Designing a minibinder against a Lucifera butyrica polysaccharide deacetylase

The binder covers a mostly helical surface of the polysaccharide deacetylase from Lucifera butyrica, where three helical stretches and an adjoining loop present a mix of charged, polar and nonpolar groups. It is a 70-residue minibinder that meets this patch with two helices. All structures and outcomes here come from computational prediction and assessment of the interface, not from measurement.

Target sequence: MAIAGTLTDDRVVALTFDYDQGEGAAPQILAILKEGNAKATFFMNGNSVRDNPELVHRMMAEGHEIGNQGYSQQDYRRLTAAQIEGEIRSCNTVFEKMTGLKSSLVRFPLGHFNRDSLEAVNKLGFTAIIWNIDSKDTTITSADRIVEQIAGHIKPGSIILLHCSDRIAGTVQALPAILKLIGDAGYQTVTVGQLLQQHSQKGVVRY

Starting binder sequence: LSPPSTPEEKAAHAALIARLQVRLQELNRIPLTQPGGGTPAQRAEFARLRELHFKLVMDQEEQEARDRAQ

The two are predicted to dock like this:
């Protein structure tokens, strides 16, 4: 099954960032998160982990979680179960080499999956993570409009999709206001791992 | 800490990385199981060991790159 959020009365949310060529954006996002005492989860592919060891180190050192987005940008609807396994395990090999850790959290590249992709991931013992709040930062350029996508939908246990990419300027511009929105509503940010382990007592929102 | 060069130094270096990874894995579970992400001392130990692990891994990568170039 894929998890879109958790069922909880705890006022927590998980900020998640799909990383794609975000070498310039990531330091800015990390600085904003640090200033706001926020933690997040970054879904990265193996190529990005390999090519950005100092960034990966900083994310881990500043208390963020890194999730597995396969090795490369592949449409998982077109991969066999064996190819999906290879992508996920190759990413964890690189991640483990750089950090000493493995991730059990998988997010499909481009958000592209079907029933077979999901079954392959779950059969390997990984947890597939999607979202129940899409910021729409890939299509909306106005920071105020990005904030509105989140404000109208935020609730306990939400998983929020954002992007960490140099091609998406709106995210960095919106993030301070997103953190203010979360704080003003009485929420705390947690990693997806914390959300699942500590804030899923009533279950999970499945896809 | 210097990049290892002899087989014995490479083995000792890898063994140290492996020991750090075990401890880092233990410390990484603390935010998942303890409110507030653990004690200040636990967070400080994690930070120190993360820095040391990163240095050792990057030294190992540099040495491997030098070996391939020869």

1. How does Q25R, in the binder's first helix, compare with the starting design? It ranks lower. The binder's Q25 hydrogen-bonds to the backbone of target G100, whereas the arginine candidate cannot be placed reliably. A longer, charged side chain may suit this loop less well than an amide.

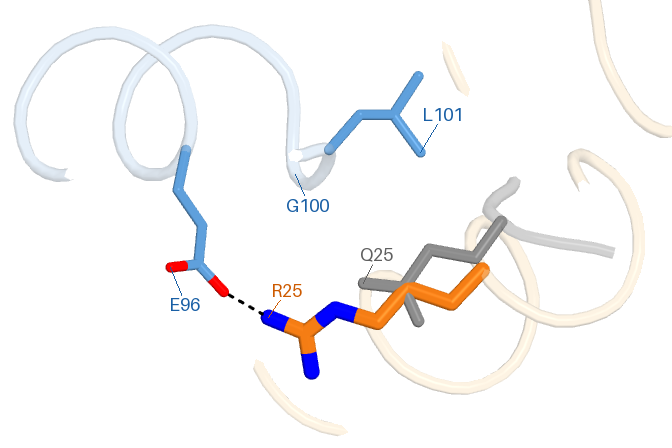
Q25R near target E96, G100 and L101, with the old side chain gray, the new one orange and target residues blue. Here and below, any dashes link polar atoms that lie close in one sampled model; some don't hold up in repeat predictions, and the text doesn't count them.

2. What does F54I do in the second helix? Predicted affinity decreases sharply. The phenylalanine rests against target P53, E54 and H57, and with isoleucine no dependable binding arrangement emerges. A smaller, branched side chain probably cannot cover what the flat ring covers.

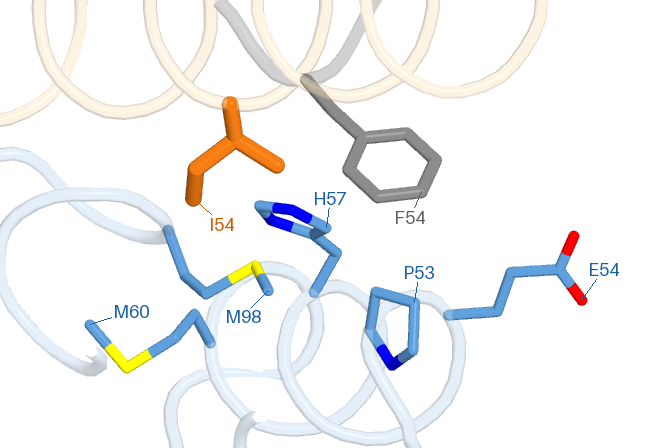
F54I with target P53, E54, H57, M60 and M98.

3. How does N28G, in the first helix, fare? By the model, it is less likely to bind. The asparagine lies against target L101, while the glycine candidate's position is uncertain. Glycine removes the side chain and may also loosen the helix.

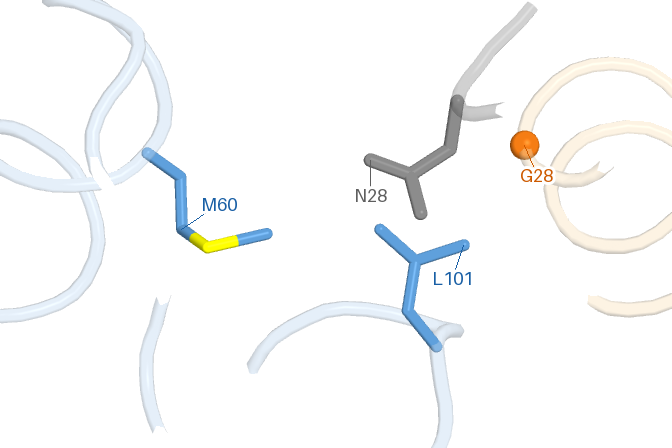
N28G with target M60 and L101.

4. What follows from reversing a charge in the second helix with E64K? The ranking hardly moves, and the change is not kept. A salt bridge to target K97 gives way to two neighboring positive charges. Binder E61 gains packing against K97, which may compensate, or the bridge may simply matter little.

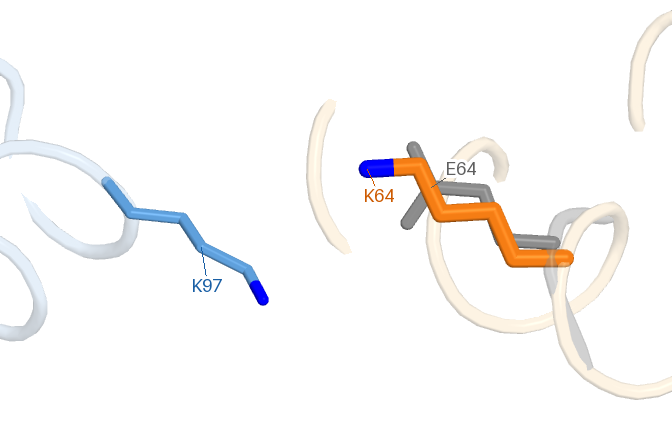
E64K beside target K97.

5. Where does M58F, also in the second helix, rank? It falls below the starting design. Methionine touches target P53, but the phenylalanine candidate has no convincing placement. A rigid ring may be too bulky here.

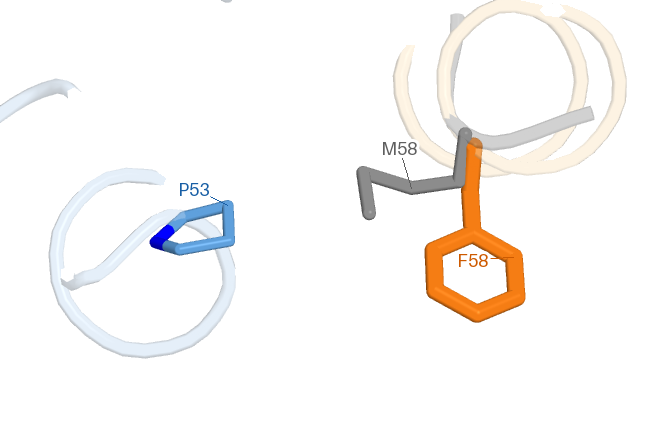
M58F beside target P53.

6. What is the effect of L1M, in the loop that begins the binder? Predicted affinity increases, making this the best design so far. Neither leucine nor methionine touches the target consistently, so the contacts do not explain the gain.

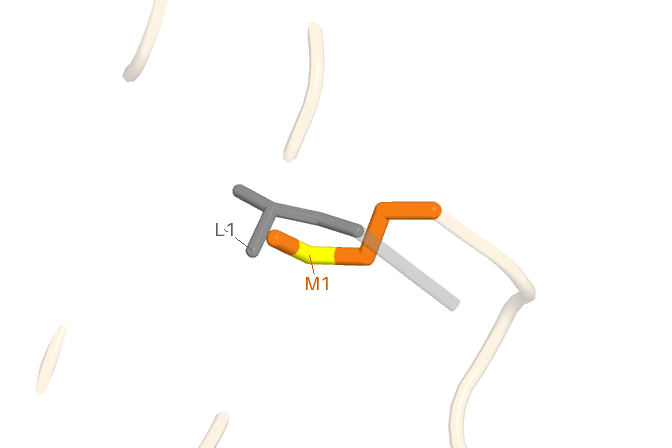
L1M, with no target residue near enough to draw.

7. How does Q25R fare with L1M in place? It ranks far lower. Here the glutamine hydrogen-bonds to both target E96 and the G100 backbone, and arginine trades these for a salt bridge to E96. Binder L32 also loses its contacts with target Q194 and Q198, although binder Q34 picks up both residues and binder R50 bonds to the backbone of target M60. Charge pairing appears to be a poor substitute for the amide's fit.

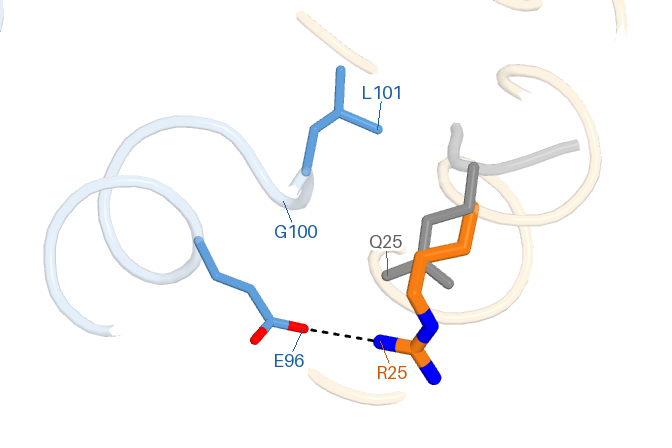
Q25R with target E96, G100 and L101.

8. What happens with H53K, in the second helix? The model finds this candidate much less likely to bind. Histidine sits against target T99, and with lysine the complex is no longer predicted with confidence. The compact ring may offer a packing surface that a flexible, charged chain lacks.

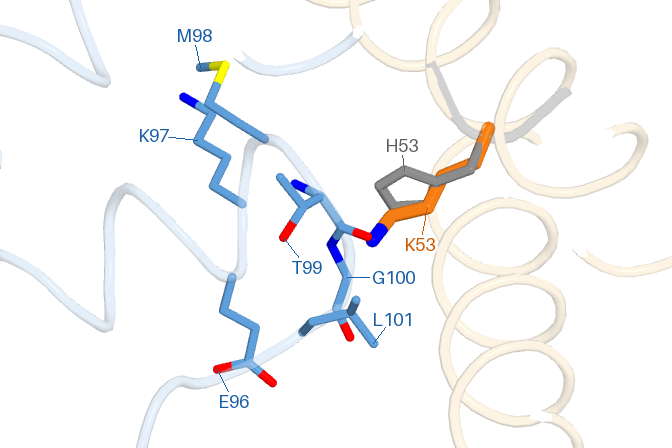
H53K laid onto the earlier design's pose, with target E96, K97, M98, T99, G100 and L101.

9. How does Q21R, in the first helix, compare? It ranks higher and joins L1M in the best design so far. Arginine keeps glutamine's packing against target G100 and adds a hydrogen bond to the backbone of target K97. Meanwhile, binder H53 gains contact with G100, and binder L32 stops packing against target Q194. Arginine's reach to a backbone carbonyl plausibly explains the gain.

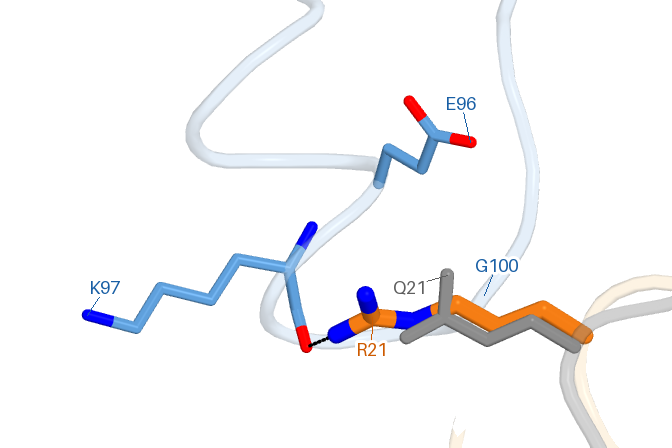
Q21R with target E96, K97 and G100.

10. What does P31E do late in the first helix? Predicted affinity increases, and the change is carried forward. The proline's backbone hydrogen-bonds to target Q194 and Q198, which glutamate only grazes. However, binder T33 now meets target Q197, and the backbone of binder Q34 bonds to Q198. Removing proline may let this segment settle differently, with the benefit coming through its neighbors.

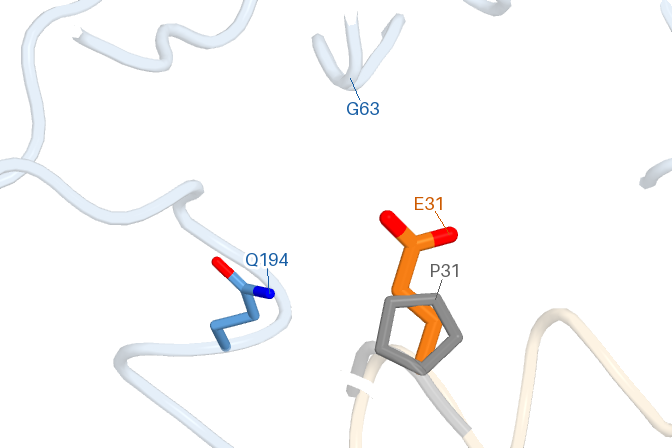
P31E with target G63 and Q194.

11. Where does N28M, in the first helix, rank? It comes in below the best design so far. Methionine leans on target L101 as asparagine does, but binder T33 loses its contact with target Q197. The longer side chain may shift the end of the helix.

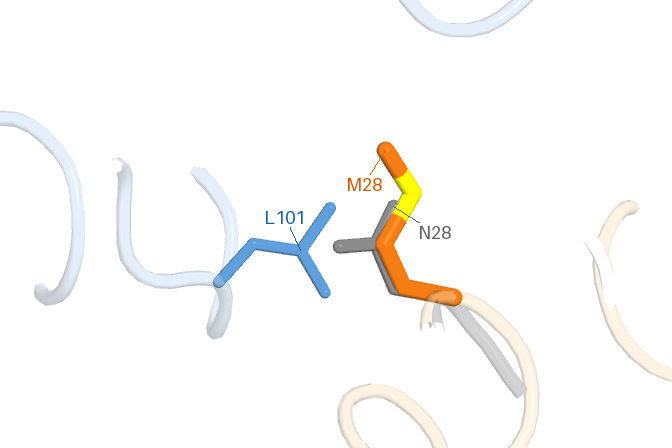
N28M beside target L101.

12. What is the effect of Q34A, in the loop after the first helix? Predicted affinity is essentially unchanged, so glutamine stays. Both residues hydrogen-bond to target Q198 through their own backbone, which probably explains why the side chain can be trimmed.

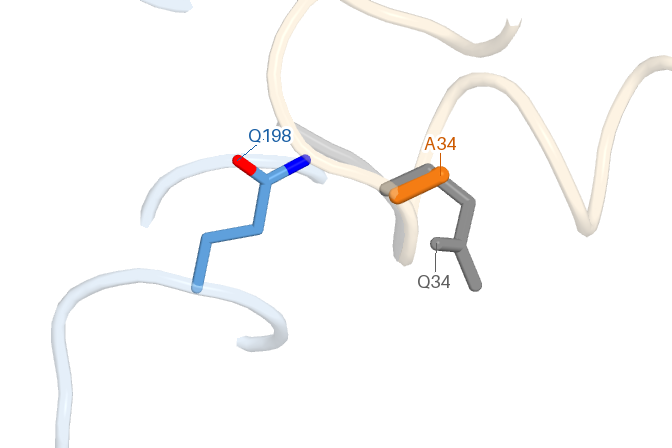
Q34A beside target Q198.

13. How does N28P fare? It ranks far lower. Asparagine's contact with target L101 gives way to a complex the model cannot settle on. Proline lacks the backbone hydrogen-bond donor that a helix uses, so it may distort the first helix.

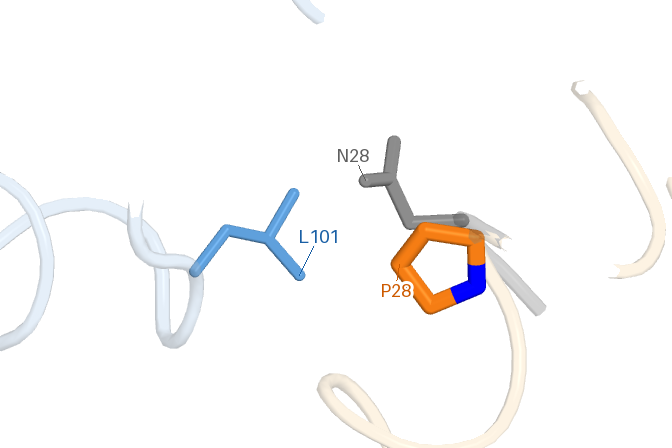
N28P beside target L101.

14. What happens with M58V, in the second helix? The candidate ranks about level and is not adopted. Valine makes no lasting contact in place of methionine's with target P53. That contact seems dispensable, and the position appears to accept a smaller residue more readily than an aromatic one.

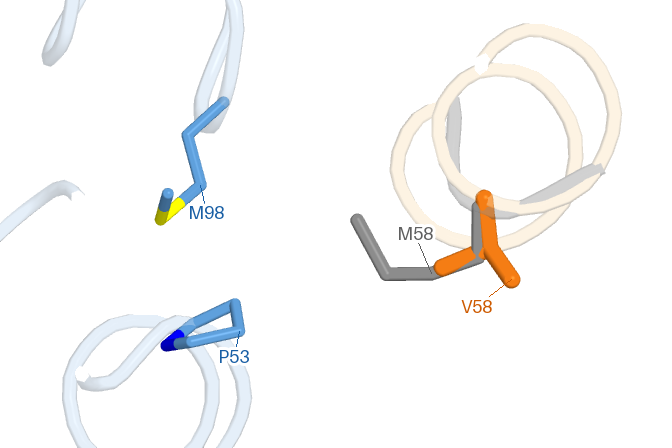
M58V with target P53 and M98.

15. What does E64F do further along that helix? By the model, binding is about as likely as before, and glutamate stays. In the best design so far it only brushes target K97, and phenylalanine finds no regular partner. Together with E64K, this suggests a peripheral position.

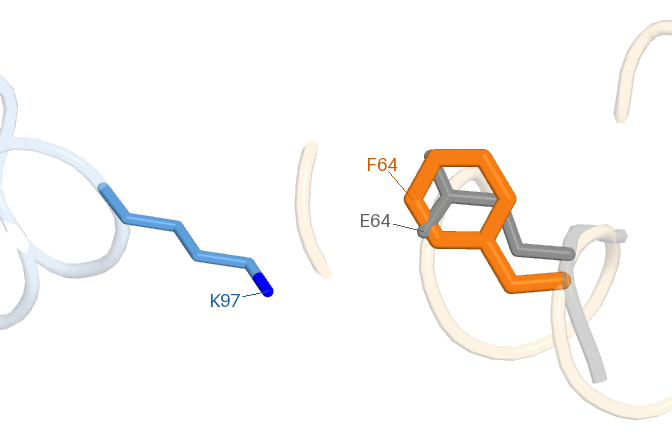
E64F with target K97.

16. How does F54Q, in the second helix, compare? Predicted affinity decreases. Glutamine still touches target H57 but gives up the ring's contacts with target P53 and E54. Binder R50 also loses its packing against target H57 and A61, and binder E51 loses its hydrogen bond to H57. The ring may therefore both cover this patch and hold its neighbors in place.

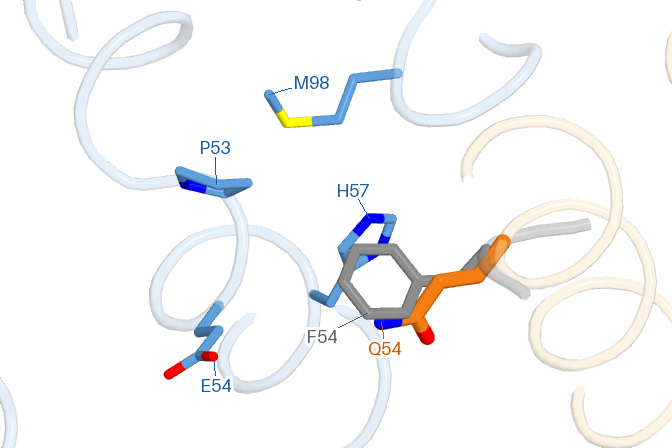
F54Q with target P53, E54, H57 and M98.

The best design overall is L1M+Q21R+P31E. It ranks far higher than the start, and its interface is predicted with confidence.

Final binder sequence: MSPPSTPEEKAAHAALIARLRVRLQELNRIELTQPGGGTPAQRAEFARLRELHFKLVMDQEEQEARDRAQ

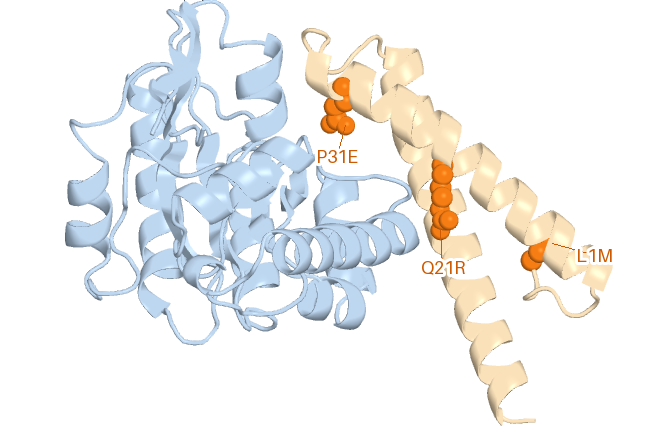
The whole final complex, with the target pale blue, the binder pale orange and side chains that differ from the start as orange spheres.

What does this target want from a binder? In the second helix, the predictions favor rings: F54 against target P53, E54 and H57, and H53 against target T99 and G100. Binder R50 and E51 also engage target H57, and binder E61 pairs with target K97, though no candidate tests these positions.

In the first helix, the predictions favor a long hydrogen-bond donor, R21, reaching the backbone of target K97, and two amides: Q25 toward target E96 and G100, and N28 against target L101. They prefer glutamate to proline at binder position 31, with binder residues 32 to 34 meeting target G193, Q197 and Q198. Methionine is favored at binder position 1 without an evident reason, while positions 34 and 64 tolerate the replacements tried. In the binder, the predictions argue against arginine at 25, glycine, methionine or proline at 28, lysine at 53, isoleucine or glutamine at 54, and phenylalanine at 58.